Client: The target is a CsbD-like domain-containing protein from Roseobacteraceae, and the binder is an antibody Fv.

Target sequence: MDQDRIEGNWTQIKGKLREIYGDLTDDDLEEARGEREQMIGRLQAKVGKDKDEVRRDVDNILSGY

Starting design: VH: QVQLVQSGAEVKKPGSSVKVSCKASGGTSNSKSFSWVRQAPGQGLEWMGWINTYTGRTNYAQKFQGRVIITADESSNTAYMELNSLKSEDTAVYYCAKNTYITDSSTGIPLNIGLAIWGQGTMVTVSS VL: DIVLTQTPLSLPVSLGDQASISCRSSQSLVDSDGYTYLHWYLQKPGQSPKLLIYKASNRASGVPDRFSGSGSGTDFTLKISRVEAEDLGVYFCSQDLDSRSITFGAGTKLELK

Folding the sequences together gives this model.
């Protein structure tokens, strides 16, 4: 999968995640950093939304990279 | 552009509670969050807290922790601020405000530009 | 909490003067993304605050170019090159570096001599 695309665009991906989950700090987002499935799981734990909703949010963001 | 319209002025007795509403209308906002800021007569601005209406998560300023409850109804684009155990020192104008994001064209990063949109304010007077 | 200290608290001016307002932060407002999380607001008499400058130095939409912001780290300045009557009011600096604690300076009242 596109682990390299996530790493190469992480600052932009963080910005888009912060736009949706604006109460997350930079530390929260760095703790969530990882491969797609790891990131989805870590974000879900931080925001408390359903995992399918978080997956949809992440996939929508990643589709632009 | 998004407009924020707040509920009307209130006169309250000490010990009671007040709940102020803030409805977002007139456009699409790229921010999911509402902040509440108050200003006592002749005084500065105090941030009270905020809610992300998409996640339901809240953050409150330490001064108001335990007395303020911020809620939202995503379906009506309305946020609410309830302040409990009112004292005369709580006499103030209460504002709702929203941040917004502008994408930096050179980097593609969405930037939070601070509280770009403010409601008209709601005067709450606490007196016996 | 991050404390913002504004000076002066009152700034009497004549129309046409240059005005300069200082905001000092108790800690750096630069995040790991390289941006500075300091904003300036103007509250005119009887009105809600309005965003004037974001991220230390960027003018918000519709703000005249006589307003400029500068500074980095902990020391910030707002300048008005030629004060007009519509510029009178109270100026607040604000930081949102920590999403759990947003704070404001005490304000600087720009008023006629």
């Amino acid at each position: 999968m596109d682990q390299d695309r996530i790493e190469g665009n992480w600052t932009q991906i963080k910005g888009k995640l912060r736009e949706i989950y604006g109460d997350l700090t930079d530390d929260d987002l760095e703790e969530a950093r990882g491969e797609r499935e790891q990131m989805i799981g870590r974000l879900q734990a931080k925001v408390g939304k359903d995992k399918d909703e978080v997956r949809r949010d992440v996939d929508n963001i990643l589709s632009g990279y | 552009q998004v407009q924020l319209v707040q509920s009307g002025a209130e006169v309250k007795k000490p010990g009671s509670s007040v709940k102020v509403s803030c409805k977002a209308s007139g456009g699409t906002s790229n921010s999911k969050s509402f902040s509440w800021v108050r200003q006592a007569p002749g005084q500065g601005l105090e941030w009270m807290g905020w809610i992300n209406t998409y996640t339901g998560r809240t953050n409150y300023a330490q001064k108001f922790q335990g007395r303020v409850i911020i809620t939202a109804d995503e379906s009506s684009n309305t946020a609410y601020m309830e302040l409990n155990s009112l004292k005369s020192e709580d006499t103030a104008v209460y504002y709702c405000a929203k941040n917004t994001y502008i994408t930096d064209s050179s980097t593609g990063i969405p930037l939070n530009i601070g509280l770009a949109i403010w409601g008209q304010g709601t005067m709450v007077t606490v007196s016996s | 909490d991050i404390v913002l200290t504004q000076t002066p608290l009152s700034l009497p001016v004549s129309l046409g003067d240059q005005a300069s307002i200082s905001c000092r932060s108790s800690q750096s407002l630069v995040d790991s993304d390289g941006y500075t999380y300091l904003h300036w607001y103007l509250q005119k008499p009887g009105q809600s605050p309005k965003l004037l400058i974001y991220k230390a130095s960027n003018r918000a939409s519709g703000v005249p170019d006589r307003f400029s912001g500068s500074g980095s780290g902990t020391d910030f300045t707002l300048k008005i090159s030629r004060v007009e009557a519509e510029d009178l009011g109270v100026y607040f600096c604000s930081q949102d570096l920590d999403s759990r604690s947003i704070t404001f300076g005490a304000g600087t009242k720009l008023e006629l001599k």

How does this design sit on the target?

Consultant: The structures and binding changes are all computed, not measured. Numbering runs sequentially along each chain.

In CDR-H2, heavy Trp50, Asn52, Tyr54 and Thr55 gather around target residues Ile20 to Asp23, and heavy Arg57 forms a salt bridge with that aspartate. In CDR-H3, heavy Tyr101, Ile109 and Pro110 lie along the target's helical residues from Thr11 to Glu19. Light Asp33 and Tyr37 in CDR-L1 engage target Arg18, while light Ser99 in CDR-L3 hydrogen bonds to the backbone of target Asp23.

Client: What happens in the first trial, heavy isoleucine 109 to valine?

Consultant: Predicted binding is about the same, so isoleucine stays. Valine is one carbon smaller but still rests against target Thr11 and Gln12, suggesting that the extra carbon adds little.

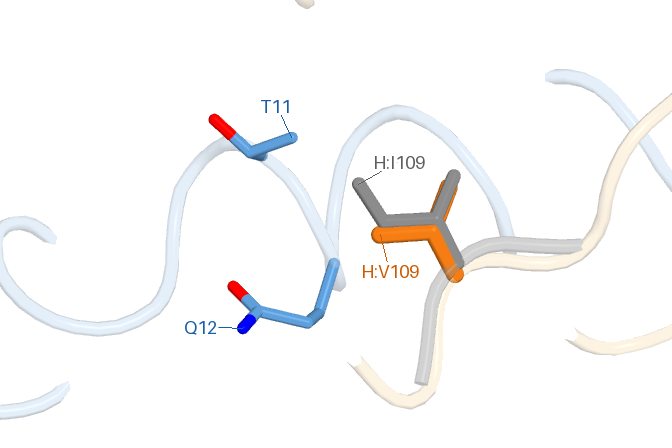
Heavy isoleucine 109 to valine beside target Thr11 and Gln12, with the old side chain gray, the new one orange and target residues blue. Throughout, dashed lines are the polar contacts of just the one model drawn; a bond that most other predictions lack is treated as absent in the text.

Client: And light serine 99 to arginine?

Consultant: It makes no real difference to predicted binding and is not kept. The hydrogen bond to the backbone of target Asp23 gives way to contact with target Arg18, where repulsion between positive charges may offset the added packing.

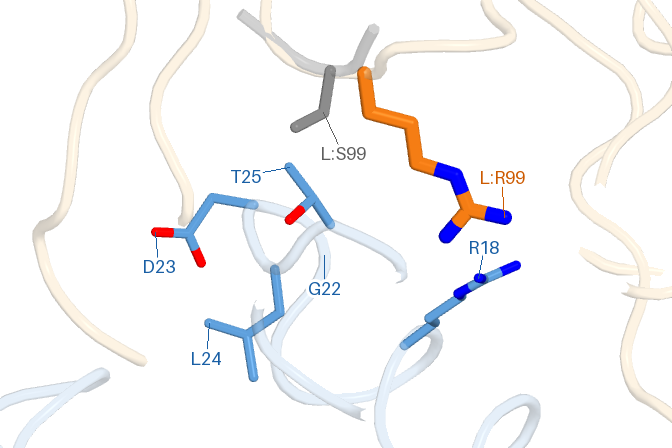
Light serine 99 to arginine, with target Arg18 and Gly22 to Thr25.

Client: What about heavy proline 110 to histidine?

Consultant: Modelled binding holds level, and proline stays. Histidine still touches target Gly15, Lys16 and Glu19, and adds a hydrogen bond to the glutamate. Losses elsewhere, including the salt bridge from light Asp33 to target Arg18, may cancel that gain.

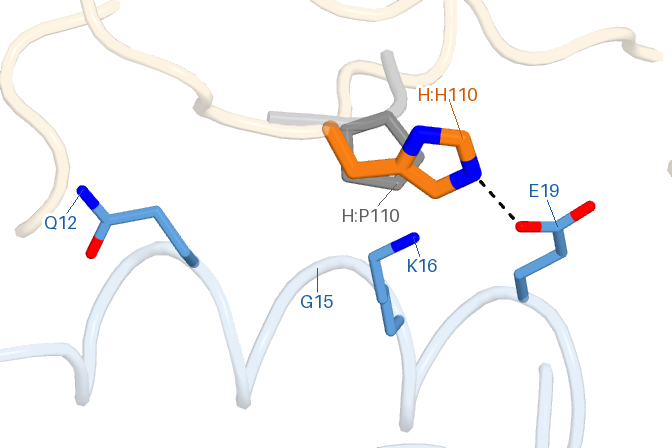
Heavy proline 110 to histidine, near target Gly15, Lys16 and Glu19.

Client: Suppose heavy isoleucine 109 to valine comes with light serine 99 to proline?

Consultant: This pair is predicted to bind more tightly and becomes the best design so far. Heavy Val109 keeps the same neighbours, while light Pro99 trades serine's hydrogen bond for packing against target Asp23 and Thr25. Heavy Asn59 also gains a hydrogen bond to target Asp23. Valine alone is neutral, so I infer that proline matters, by itself or with valine, perhaps because its ring steadies CDR-L3 against the target loop.

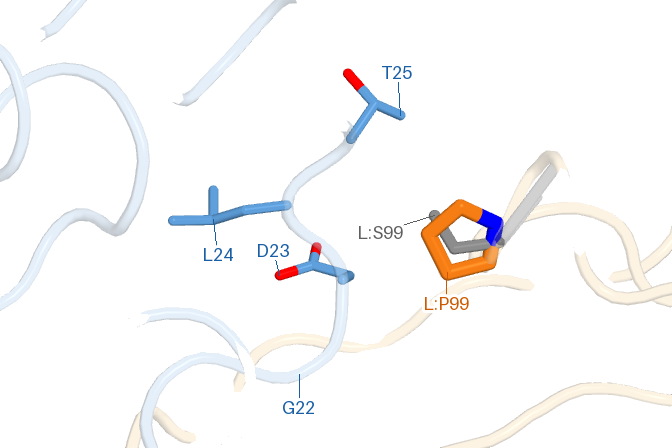
Light serine 99 to proline, beside target Gly22 to Thr25.

Client: From there, what does heavy arginine 57 to phenylalanine do?

Consultant: The variant is predicted to bind more weakly and is dropped. Phenylalanine touches target Asp23 and Val47, but cannot reproduce arginine's salt bridge to the aspartate or its hydrogen bond to the backbone of target Lys46. Heavy Asn59 loses its bond too. Packing seems a poor replacement for these polar contacts.

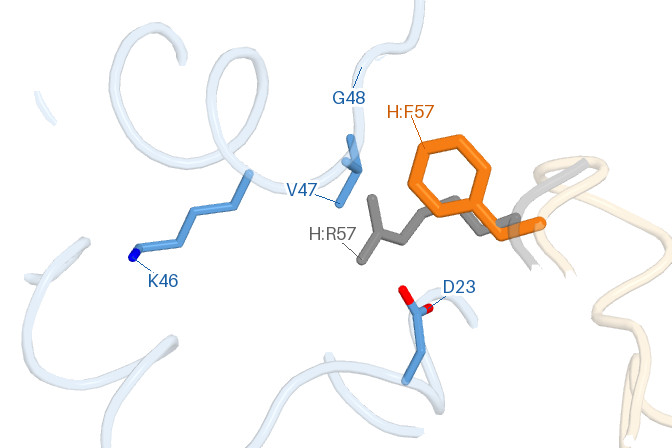
Heavy arginine 57 to phenylalanine, with target Asp23, Lys46 and Val47.

Client: How about heavy arginine 57 to glutamate together with light aspartate 31 to asparagine?

Consultant: That design is predicted to bind far more weakly, and neither substitution is kept. Beforehand, heavy Arg57 pairs with target Asp23, and light Asp31 with target Arg18. The variant cannot be placed reliably, so its contacts are unknown. Glutamate might repel target Asp23, but this trial cannot separate the two changes.

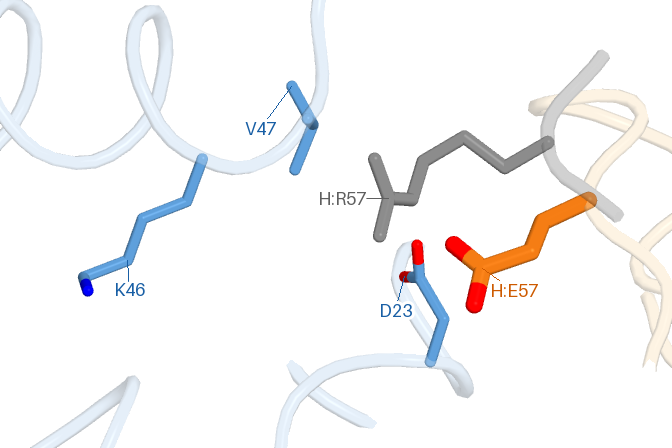
Heavy arginine 57 to glutamate, with target Asp23, Lys46 and Val47.

Client: And light aspartate 31 to asparagine alone?

Consultant: Predicted binding is essentially unchanged, so aspartate remains. Asparagine makes no lasting contact, giving up both the salt bridge to target Arg18 and a like-charge encounter with target Asp26, which may balance out. This points to heavy Glu57 as the likelier cause of the previous drop.

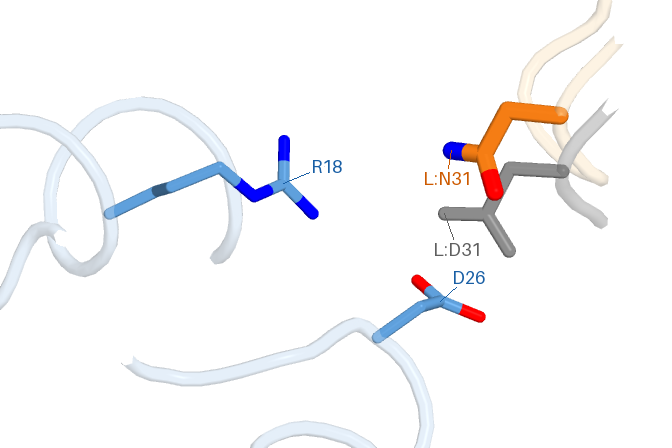
Light aspartate 31 to asparagine, with target Arg18 and Asp26.

Client: What comes of heavy proline 110 to methionine plus light arginine 100 to tyrosine?

Consultant: With both, the antibody is predicted to bind far more weakly, so they are set aside. Methionine keeps contact with target Gly15 and Lys16 and reaches Glu19. Tyrosine only grazes target Asp23, whereas light Arg100 bonds to that residue's backbone and forms a salt bridge with target Asp28. Losing these links is a plausible cause, though neither substitution is tested alone.

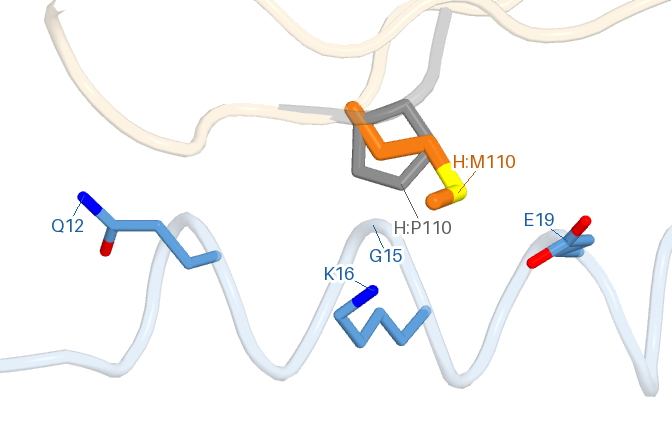
Heavy proline 110 to methionine, near target Gly15, Lys16 and Glu19.

Client: What about heavy valine 109 to leucine?

Consultant: It is predicted to bind far more weakly, and valine stays. Leucine still meets target Thr11 and Gln12, but heavy Thr107 loses its backbone hydrogen bond to target Gln12, heavy Pro110 shifts from target Lys16 to Glu19, and heavy Asn59 lets go of target Asp23. Unlike leucine, valine and isoleucine branch right beside the backbone, a shape that may help seat this loop.

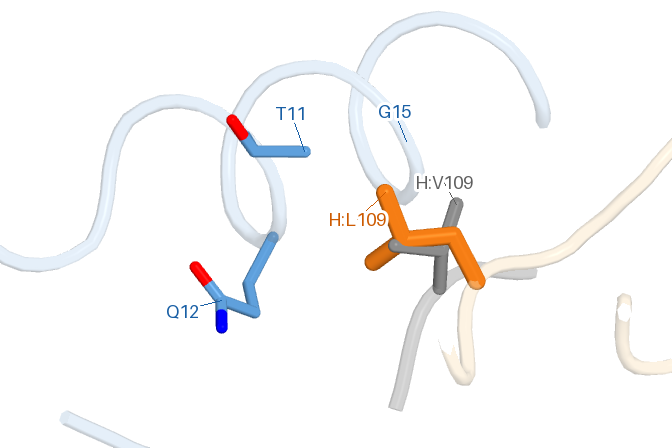
Heavy valine 109 to leucine, beside target Thr11, Gln12 and Gly15.

Client: And heavy threonine 55 to phenylalanine?

Consultant: This one is also predicted to bind far more weakly and is discarded. Both side chains lie against target Tyr21 and Lys49, so the contacts do not explain the drop. The ring may simply be too bulky here.

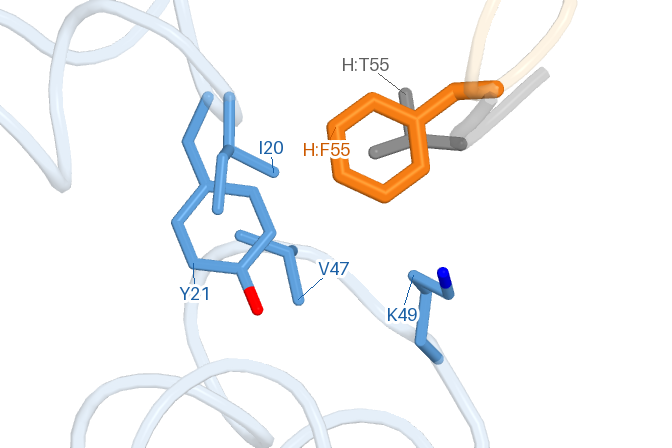
Heavy threonine 55 to phenylalanine, with target Tyr21 and Lys49.

Client: How does heavy lysine 32 to tryptophan fare?

Consultant: Expected binding is much the same, and lysine is retained. Either residue at this CDR-H1 position only brushes target Glu19 and Ile20, which suggests a tolerant spot at the rim of the interface.

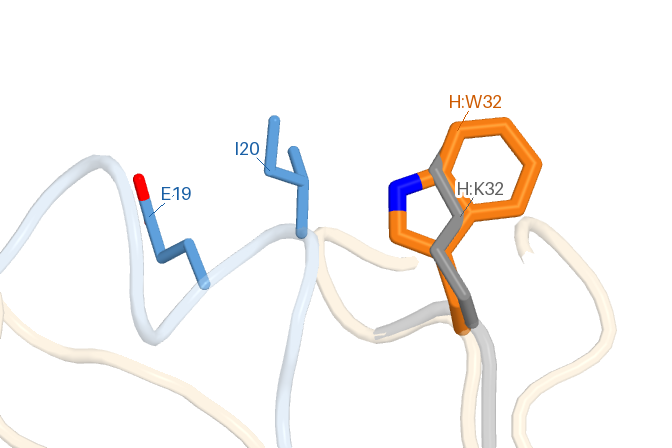
Heavy lysine 32 to tryptophan, near target Glu19 and Ile20.

Client: What does heavy tyrosine 101 to phenylalanine do?

Consultant: The design is predicted to bind more tightly, making it the best design so far. Removing the hydroxyl costs a hydrogen bond to the backbone of target Arg18, but the ring now rests on that residue as well as Glu19. Heavy Pro110 regains contact with target Glu19, and light Arg100 settles against target Asp23. A plain ring may fit better over the carbon stretches of the target's long charged side chains.

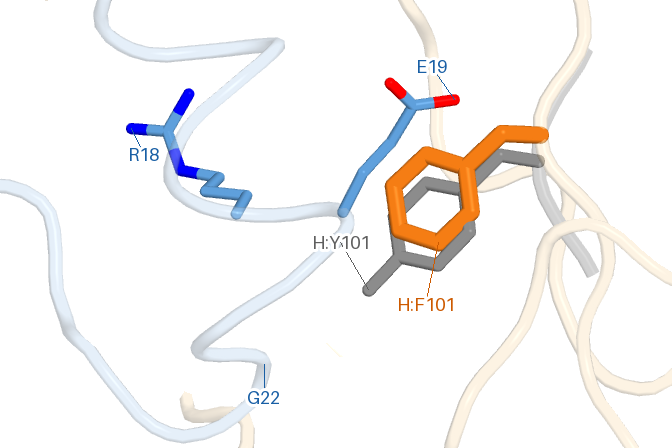
Heavy tyrosine 101 to phenylalanine, beside target Arg18, Glu19 and Gly22.

Client: And light proline 99 to tyrosine?

Consultant: With tyrosine, it is predicted to bind more weakly, so proline stays. The new ring meets target Arg18 instead of Asp23 and Thr25, while heavy Asn59 and light Arg100 each lose a contact with target Asp23. The hold on that loop appears to loosen.

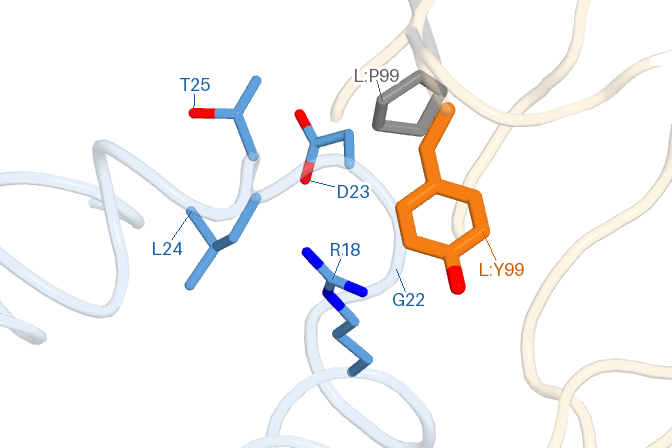
Light proline 99 to tyrosine, with target Arg18 and Gly22 to Thr25.

Client: What about heavy arginine 57 to tyrosine?

Consultant: This variant is predicted to bind more weakly and is not kept. Tyrosine touches target Asp23, but the salt bridge and the hydrogen bond from heavy Asn59 disappear. As with phenylalanine, the missing positive charge is the likely reason.

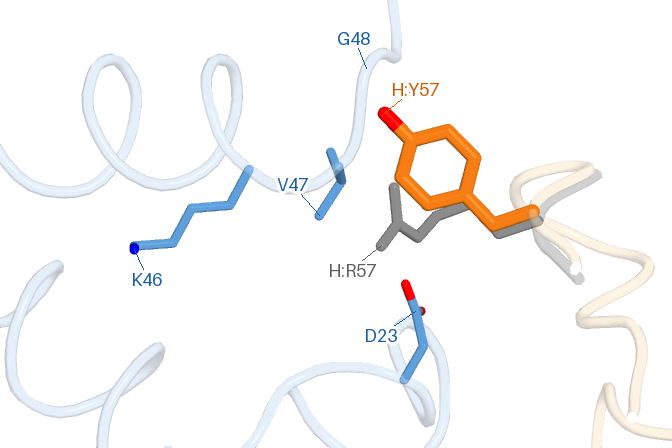
Heavy arginine 57 to tyrosine, with target Asp23, Lys46 and Val47.

Client: How does light tyrosine 37 to tryptophan turn out?

Consultant: It is predicted to bind more tightly and is carried forward. Tyrosine by now scarcely reaches target Arg18, whereas the larger ring lies against it, plausibly because a broad aromatic face suits a positive side chain. Light Asp31 and Asp33 lose their salt bridges to that arginine, but new hydrogen bonds join light Ser32 to target Asp26 and light Asp33 to target Thr11.

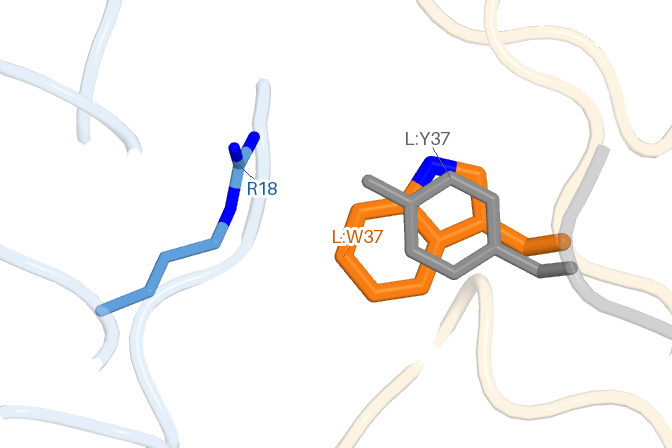
Light tyrosine 37 to tryptophan, beside target Arg18.

Client: And light proline 99 to arginine?

Consultant: Predicted binding is on a par with the best design so far, which keeps its proline. This time arginine runs along target Asp23, Leu24 and Thr25 and hydrogen bonds to the backbone of target Gly22, although light Arg100 loses its bond to target Asp23. Staying on the loop may be why it matches proline where tyrosine does not.

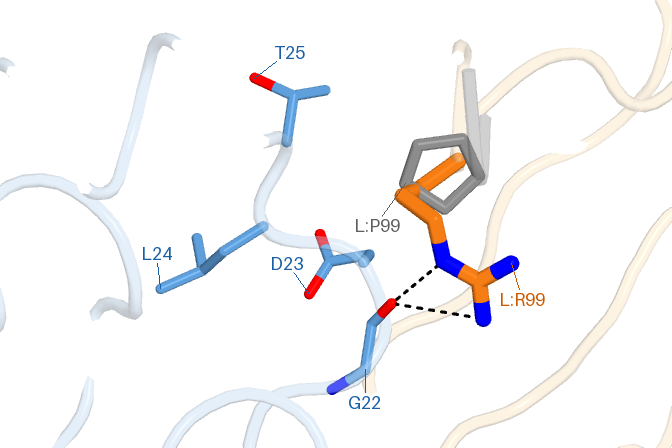
Light proline 99 to arginine, beside target Gly22 to Thr25.

Client: Which design is best overall?

Consultant: It is this one: VH: QVQLVQSGAEVKKPGSSVKVSCKASGGTSNSKSFSWVRQAPGQGLEWMGWINTYTGRTNYAQKFQGRVIITADESSNTAYMELNSLKSEDTAVYYCAKNTFITDSSTGVPLNIGLAIWGQGTMVTVSS VL: DIVLTQTPLSLPVSLGDQASISCRSSQSLVDSDGYTWLHWYLQKPGQSPKLLIYKASNRASGVPDRFSGSGSGTDFTLKISRVEAEDLGVYFCSQDLDPRSITFGAGTKLELK

It carries heavy isoleucine 109 to valine, heavy tyrosine 101 to phenylalanine, light serine 99 to proline and light tyrosine 37 to tryptophan. It is predicted to bind far more tightly than the starting design, and its interface is modelled with confidence.

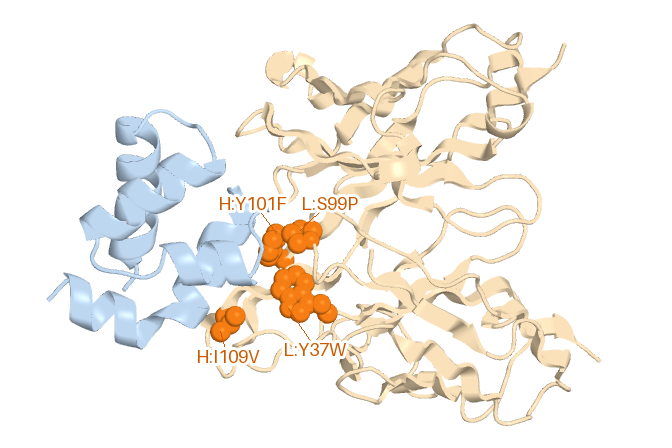
The whole final complex, with the target pale blue, the binder pale orange and side chains that differ from the start as orange spheres.

Client: So what does this target want from a binder?

Consultant: The predictions favor a close hold on the loop around target Asp23: a positive charge at heavy 57, a hydrogen bond from heavy Asn59, and a residue at light 99, such as proline, that lies along the loop. Light Arg100 probably helps, though it changes only as part of a pair. Heavy Trp50, Asn52 and Tyr54 also line the interface but are untested.

Along the helix, they favor aromatic packing on target Arg18 from heavy Phe101 and light Trp37, with valine or isoleucine at heavy 109 against target Thr11 and Gln12.

They argue against an aromatic or acidic residue at heavy 57, phenylalanine at heavy 55, leucine at heavy 109 and tyrosine at light 99.